Reading a minibinder interface on 3-isopropylmalate dehydratase

A glycine sits near the start of a short helix on this target, where its lack of a side chain leaves the backbone exposed. The target is 3-isopropylmalate dehydratase from Burkholderiales, possibly one domain of it, and the binder has 68 residues. All structures and binding effects here are computed, not measured.

Target: MTNWIQQGNAHVLGDNVPHDGGMISFDKVIGRVIDPEELTPLLFKEVDPTLASRIGPGDFIVAGKNFLAGKAHNNALYALKALGVGILCESMGVRAYQGVYNLPVLCLKDCKDISHLIGDGDALQVNYQTGEVRNLSSGQDYSFSPMPTGVQSIIEQGGTLGMLTQHLKNNPQLGELA

Starting binder: MTQEEKQQEILEDFKEDAREYIEGLEKKAKKASGLERIFLEFFIKLNKQVFKEELEQMKEKFKKENEQ

Structure prediction before any mutation:
Amino acid sequence: MTNWIQQGNAHVLGDNVPHDGGMISFDKVIGRVIDPEELTPLLFKEVDPTLASRIGPGDFIVAGKNFLAGKAHNNALYALKALGVGILCESMGVRAYQGVYNLPVLCLKDCKDISHLIGDGDALQVNYQTGEVRNLSSGQDYSFSPMPTGVQSIIEQGGTLGMLTQHLKNNPQLGELA
Amino acid sequence: MTQEEKQQEILEDFKEDAREYIEGLEKKAKKASGLERIFLEFFIKLNKQVFKEELEQMKEKFKKENEQ
């Protein structure tokens, strides 16, 4: 059962932060690195070199428009998944969002002005299912678009891998993979 | 240039990206057989439902922005 309500600290970023050369350096993308232990200390070094050391389990990346801009790679999202860090952003492209929820990583997109409403370091309680965000530092509450029910279903099944695994269990004639 | 024109461009870009993604999955499903085809057909149906929900949420968000 997915825990839709999370509590942690916000790490606020601006607009148009890409995956390649933003969330993680380009050499880790080309090398196809997905090991969370290798990636975690390197997160966002080209945006804010102090950020990786401040990101803790259960925290939130709070970003502006077009988060994960550019090519829809997902290498660094494995670090967020391992840490239980979610994403709140004002907008995200179709393919980037699919990469996020298929992994899965919890995300609310379409949060108007969120990177200006939330202060860096604020303590938040976020309900990803309903879109309700409570800022425990400021006392302000926000109600953003809820997570689409289809996305919730994908996440509850464990993303794309979980869905494939369930189909293999339901259809054992595919045989053993190894 | 206007906020409404930018919002409409965002909606059209979303629709085009979603259409392209679904078309890619449909091409893969057409070539697939057995369990792969069954999974892809299910996955296509689920993603179409997700895109429909996302589009409606974006329209509602923009409507509220314009009414403020």
């Amino acid at each position: 059962m997915t825990n839709w309500i999370q509590q942690g600290n916000a790490h606020v970023l601006g607009d148009n932060v890409p995956h390649d050369g933003g969330m993680i350096s380009f050499d880790k993308v080309i090398g196809r690195v997905i090991d969370p232990e290798e990636l975690t200390p390197l997160l966002f070094k080209e945006v804010d070199p102090t950020l990786a050391s401040r990101i803790g389990p259960g925290d939130f990346i709070v970003a502006g428009k077009n988060f994960l801009a550019g090519k829809a790679h997902n290498n660094a999202l494995y670090a967020l998944k391992a840490l239980g860090v979610g994403i709140l952003c004002e907008s995200m492209g179709v393919r980037a969002y699919q990469g996020v929820y298929n992994l899965p990583v919890l995300c609310l997109k379409d949060c108007k002005d969120i990177s200006h409403l939330i202060g860096d370091g604020d303590a938040l309680q976020v309900n990803y299912q309903t879109g309700e965000v409570r800022n425990l530092s400021s006392g302000q509450d926000y109600s953003f678009s809820p997570m689409p029910t289809g996305v919730q279903s994908i996440i509850e099944q464990g993303g794309t891998l979980g869905m494939l695994t369930q189909h293999l269990k339901n259809n054992p004639q595919l045989g053993e993979l190894a | 240039m206007t906020q409404e024109e930018k919002q409409q461009e965002i909606l059209e870009d979303f629709k085009e990206d979603a259409r392209e993604y679904i078309e890619g999955l449909e091409k893969k499903a057409k070539k697939a057989s057995g369990l792969e085809r069954i999974f892809l057909e299910f996955f296509i149906k689920l993603n179409k439902q997700v895109f429909k929900e996302e589009l409606e949420q974006m329209k509602e968000k923009f409507k509220k922005e314009n009414e403020q």

That glycine is the target's G150. The binder lays its second helix across it, while its first helix meets target V94, R95 and Q98. Every mutation is in the binder and is made on the current lead, initially the starting design.

1. Q: Does V50I retain, exceed or fall short of the starting design's predicted binding?

A: It far exceeds it. In the second helix, V50 rests on target G150. Isoleucine keeps that contact and also reaches V151, so its extra carbon probably fills space beside the glycine. This becomes the current lead.

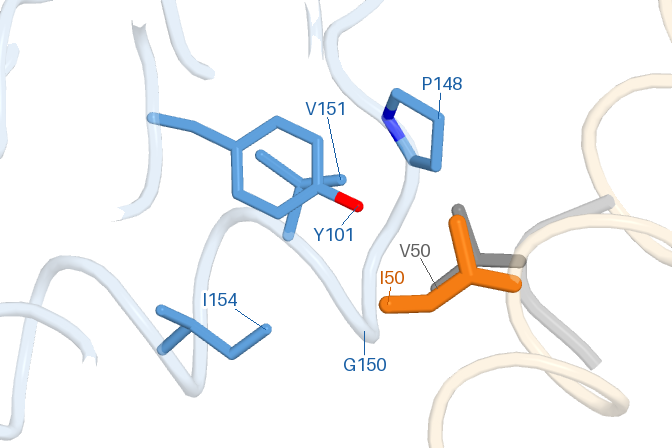
V50I near target G150 and V151, with the old side chain gray, the new one orange and target residues blue. Here and below, any dashes link polar atoms that lie close in one sampled model; some don't hold up in repeat predictions, and the text doesn't count them.

2. Q: Which direction does predicted binding move with I38F, I50Y and Q57L?

A: Sharply downward, and the lead stands. In the lead, I38 touches target L174, I50 covers G150 and V151, and Q57 hydrogen-bonds to the P146 backbone. The variant has no reliable pose. Tyrosine may be too bulky at 50, and leucine cannot make that bond, but neither is tested alone.

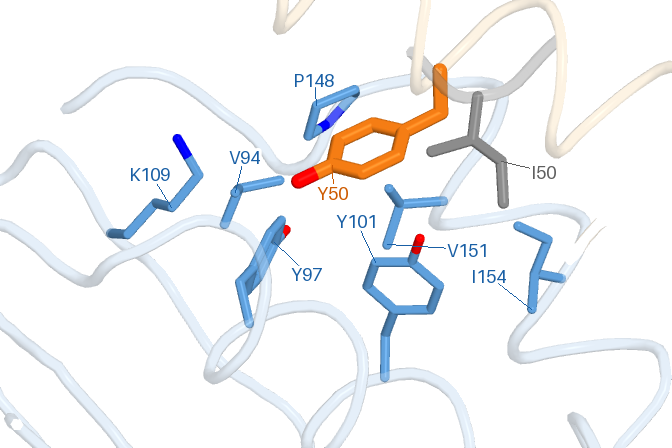
I50Y with target Y97, Y101, V151 and I154.

3. Q: Suppose A18F and F43M were introduced. What would happen to modelled binding?

A: It would weaken, so both are dropped. Position 18, in the first helix, only grazes target V94 with either side chain. Position 43 trades M163 for T160, while binder L35 and I38 lose target L174. Shifted packing may be the cost, though either mutation could cause it.

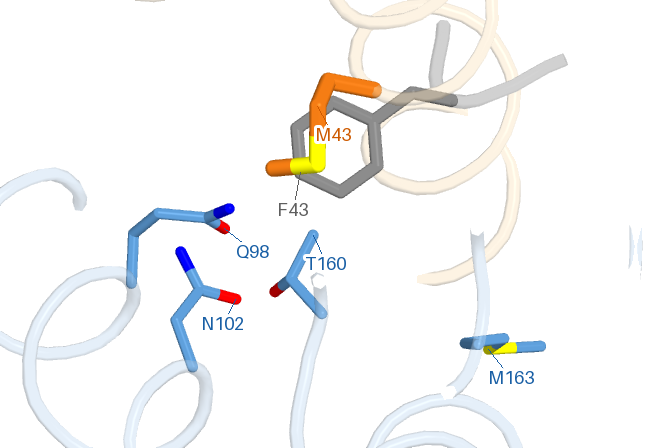
F43M with target T160 and M163.

4. Q: What does Q57V do to predicted affinity?

A: It lowers it, and Q57 stays. Glutamine's amide donates a hydrogen bond to the backbone of P146, in a target loop. Short, nonpolar valine cannot, and merely brushes D110 and S145. The missing bond is the likely reason.

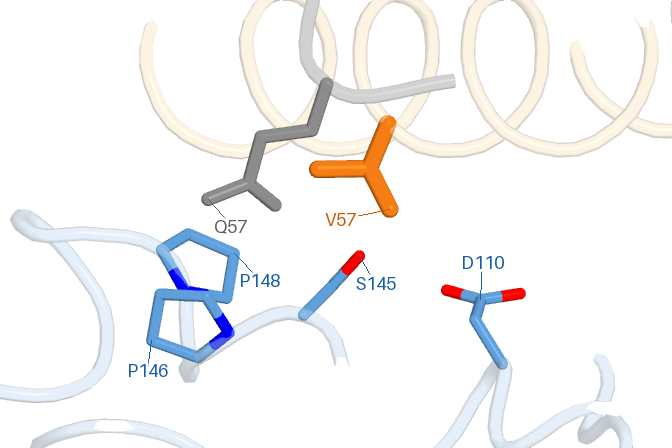
Q57V with target D110, S145 and P146.

5. Q: Following F51S, Q57Y and E65K, how does the binder compare with the current lead?

A: It is predicted to bind far worse and is discarded. With no trustworthy pose, only the old contacts guide us. Serine removes the ring lying on target V94, tyrosine replaces the amide bonded to P146, and lysine puts a positive charge where E65 paired with target K112. Any could hurt.

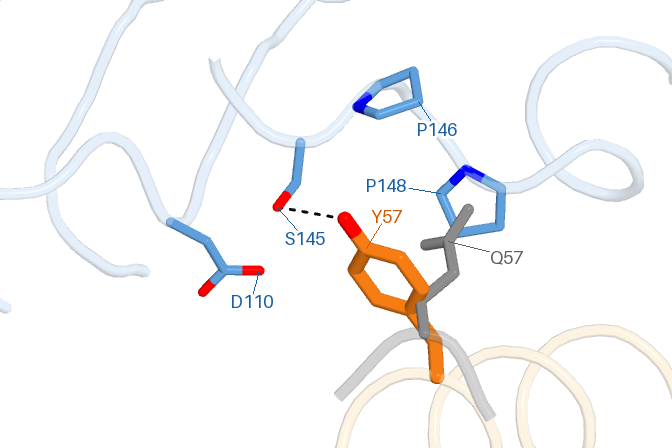
Q57Y with target S145, P146 and P148.

6. Q: Does the L35V, F42L, E65Q variant match, beat or trail the lead's computed binding?

A: It trails badly, leaving the lead unchanged. Again the binder cannot be placed with confidence. L35 on target L174 and F42 on M163 and H167 both shrink, while E65 loses the charge that paired with K112. Thinner packing and a lost salt bridge are both plausible causes.

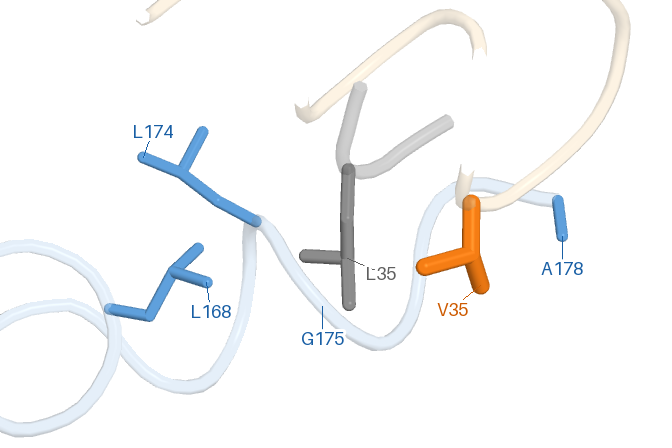
L35V with target L168 and L174.

7. Q: Which way do Y21L and K61M move predicted binding?

A: Upward, and both carry forward. In the first helix, leucine keeps the tyrosine's packing on target R95 and Q98 but gives up its hydrogen bond to Q98. Late in the second helix, methionine settles against D110, which lysine hardly reached. Closer fit may outweigh the lost bond, though the two share the credit.

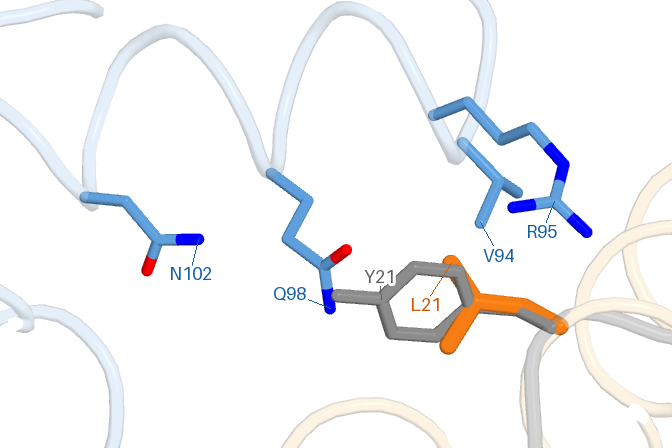
Y21L with target R95 and Q98.

8. Q: Suppose I38V and F39D were introduced. What would the prediction be?

A: Much weaker binding, so neither is kept. Valine still reaches target L174. F39, however, covered T160, M163 and L164, and aspartate only skims L164. Binder L35 also loses L168 and L174. A small, charged group on this greasy patch is the likelier culprit.

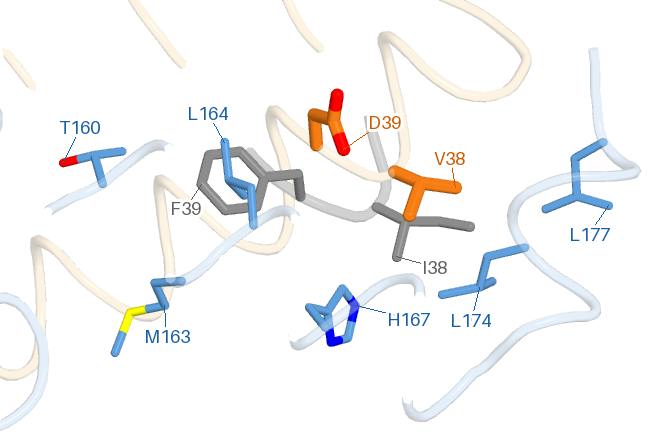
F39D and I38V with target T160, M163, L164 and L174.

9. Q: What do L35F, F39Y and M58Y do to expected affinity?

A: They raise it, giving a new lead. Position 35 moves from target L168 and L174 to L164, and position 39 swaps M163 for L161 while keeping T160 and L164. Y58 packs against and hydrogen-bonds to D110, which methionine scarcely touched. The rings appear to suit both ends of the site, but their contributions cannot be separated.

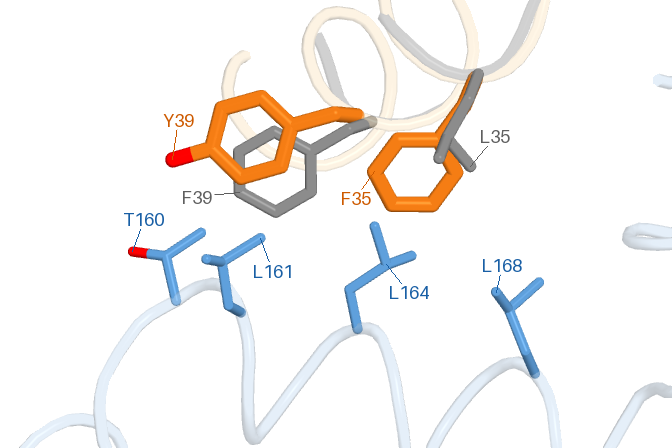
F39Y and L35F with target T160, L161, L164 and L168, the old binder laid onto the new pose.

10. Q: Following D17Q and F43Q, how does the binder compare with the lead?

A: It is predicted to bind better and takes over. Q17 keeps the aspartate's packing on target V94 and adds a hydrogen bond to its backbone. Q43 largely withdraws from T160, while binder I38 gains L164. The new bond may help, but so may the rearranged packing.

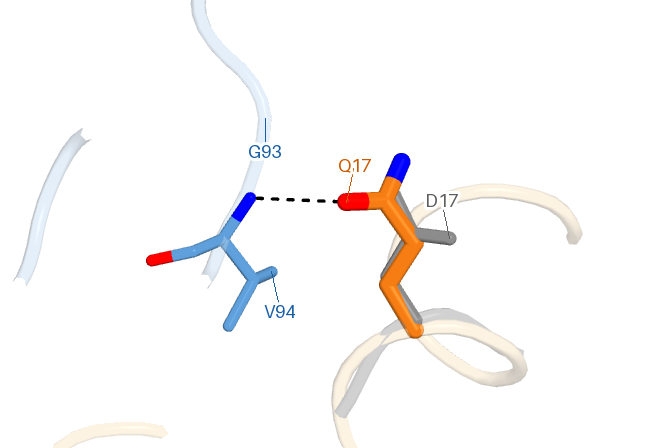
D17Q with target G93 and V94.

11. Q: With E54Q and K64H, is the lead's predicted binding retained, exceeded or missed?

A: It is retained, and the lead stays. The salt bridge from E54 to target K109 becomes a hydrogen bond, and packing moves from P148 to Y97. Position 64 has no lasting contact either way. A neutral polar partner seems enough for K109.

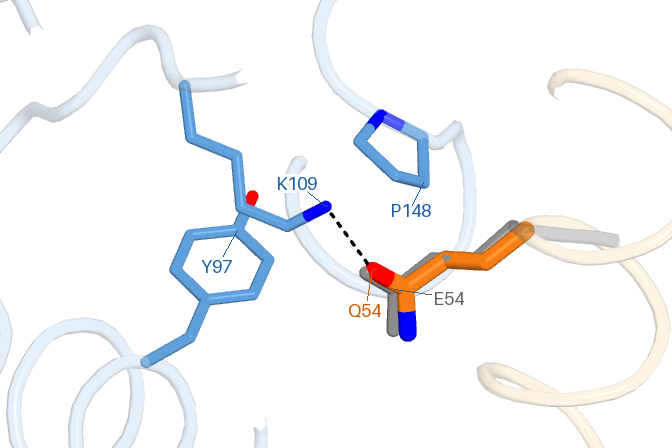
E54Q with target Y97, K109 and P148.

12. Q: Which direction does modelled binding move with Q17E and Q57E?

A: Steeply downward, so both are set aside. E17 keeps the glutamine's contacts with target V94. E57 leaves S145 and the P146 backbone to lie on P148. A charged carboxylate cannot donate a hydrogen bond to a backbone carbonyl, which makes position 57 the stronger suspect.

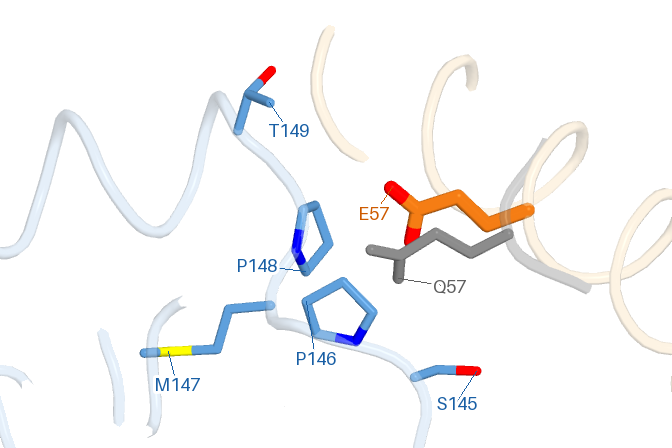
Q57E with target S145, P146 and P148.

13. Q: Suppose E54R and Y58D were introduced. How would predicted binding respond?

A: It would weaken greatly, and the lead holds. R54 gains a salt bridge to target D110 but brings a positive charge close to K109, the glutamate's former partner. D58 loses the tyrosine's hold on D110. Repulsion and lost packing probably outweigh the new pairing.

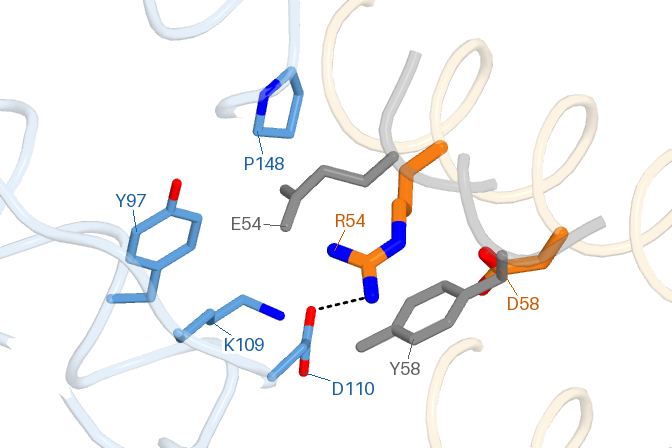
E54R and Y58D with target K109 and D110.

14. Q: What do A18T, R19K and L40A do to computed affinity?

A: They leave it about unchanged and are not adopted. Position 18 still only brushes target V94, and positions 19 and 40 have no steady target contact before or after. These sites at the margins seem to tolerate such changes.

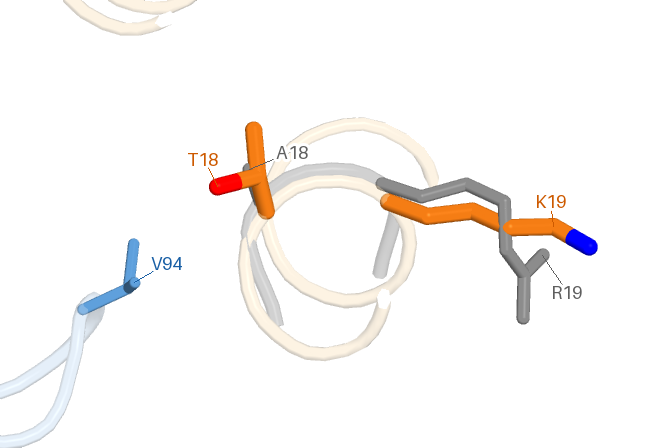
A18T and R19K with target V94.

15. Q: Following E53Q, how does the binder compare with the lead?

A: Predicted binding is comparable, so E53 stays. Glutamine preserves the hydrogen bonds to target T149 and to the backbone of T149 and G150. It still packs on P148, though no longer on T149. Reach and hydrogen bonding apparently matter more here than charge.

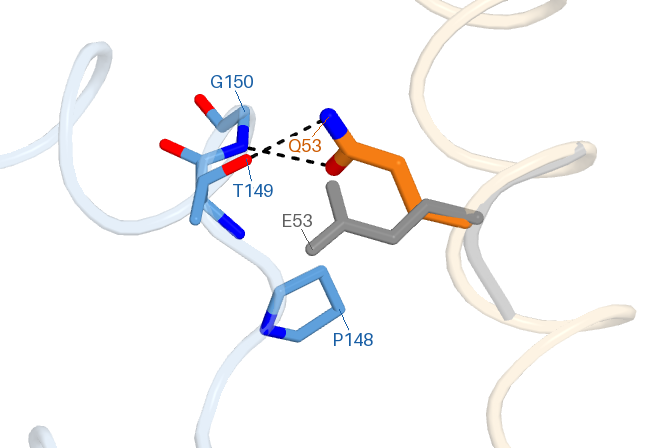
E53Q with target P148, T149 and G150.

16. Q: Does the E53D, E54P, Q57F variant keep, surpass or fall short of the lead's predicted binding?

A: It falls far short and is dropped. The shorter D53 loses target P148, T149 and G150, while P54 loses K109 and may distort the helix. F57 leaves S145 and P146 for Y97, P148 and V151, and binder I50 comes off G150 and V151. The new packing seems a poor exchange for these anchors.

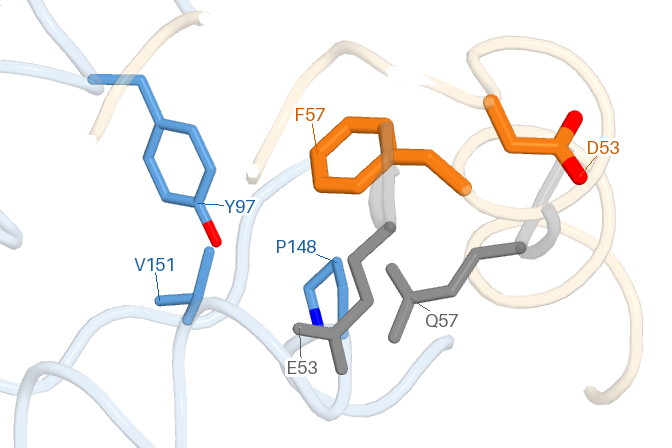
Q57F and E53D with target Y97, P148 and V151, the old binder laid onto the new pose.

17. Q: Which way does predicted binding go with Q17E, Y39F and M61R?

A: It stays roughly flat, and the lead is kept. E17 touches target V94 without the backbone bond, F39 keeps the tyrosine's packing partners, and R61 replaces packing on D110 with a bond to its backbone. The hydroxyl at 39 looks dispensable, and tolerance of Q17E here points further toward Q57E in round 12.

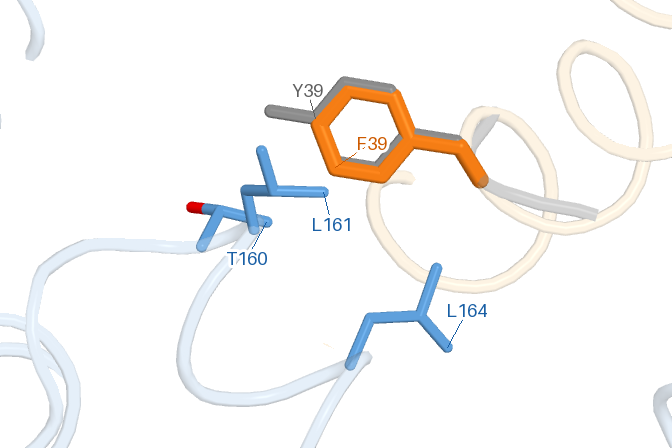
Y39F with target T160, L161 and L164.

18. Q: Suppose A18F, Y39M and M61Y were introduced. What would happen to expected binding?

A: It would weaken a lot, so none carries forward. F18 again barely meets target V94. M39 keeps L164 but loses T160 and L161, and Y61 leaves D110 to graze K112. Losing the ring at 39 plausibly hurts, although A18F also appeared in the weaker variant of round 3.

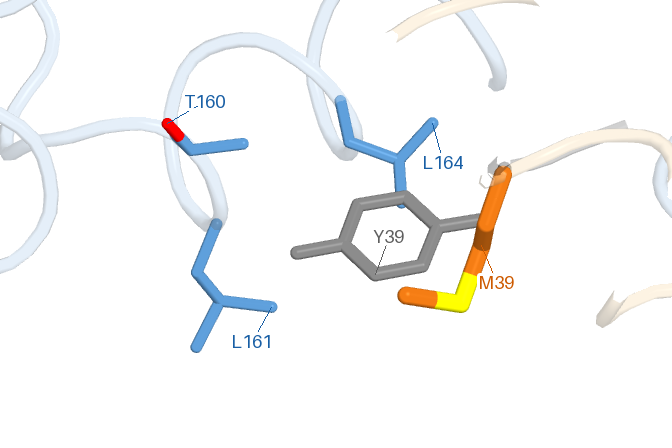
Y39M with target T160, L161 and L164.

The best design overall is the lead from round 10, carrying D17Q, Y21L, L35F, F39Y, F43Q, V50I, M58Y and K61M. It is predicted to bind far better than the start, with a confidently modelled interface.

Final binder: MTQEEKQQEILEDFKEQARELIEGLEKKAKKASGFERIYLEFQIKLNKQIFKEELEQYKEMFKKENEQ

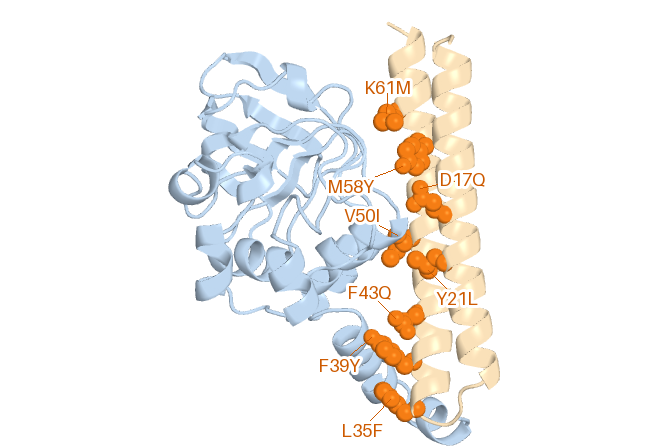
The final complex, with the target pale blue, the binder pale orange and side chains that differ from the start as orange spheres.

What does this target want? The predictions favor isoleucine at binder position 50, over target G150 and V151, and glutamine at 57, bonded to the P146 backbone. Both preferences rest on single mutations. At 53, either glutamate or glutamine serves T149 and G150.

Evidence elsewhere comes from combined mutations. It favors an aromatic ring at 39, with F35 and F42 alongside, on the target patch spanning T160 to H167. Target K109 suits glutamate or glutamine at 54, D110 suits Y58 with methionine or arginine at 61, and K112 pairs with E65. In the first helix, F14, Q17 and L21 cover target V94 and Q98.

The predictions argue against replacing Q57 and, less directly, against phenylalanine at 18, aspartate or methionine at 39, tyrosine at 50, a shortened side chain at 53, and proline or a positive charge at 54.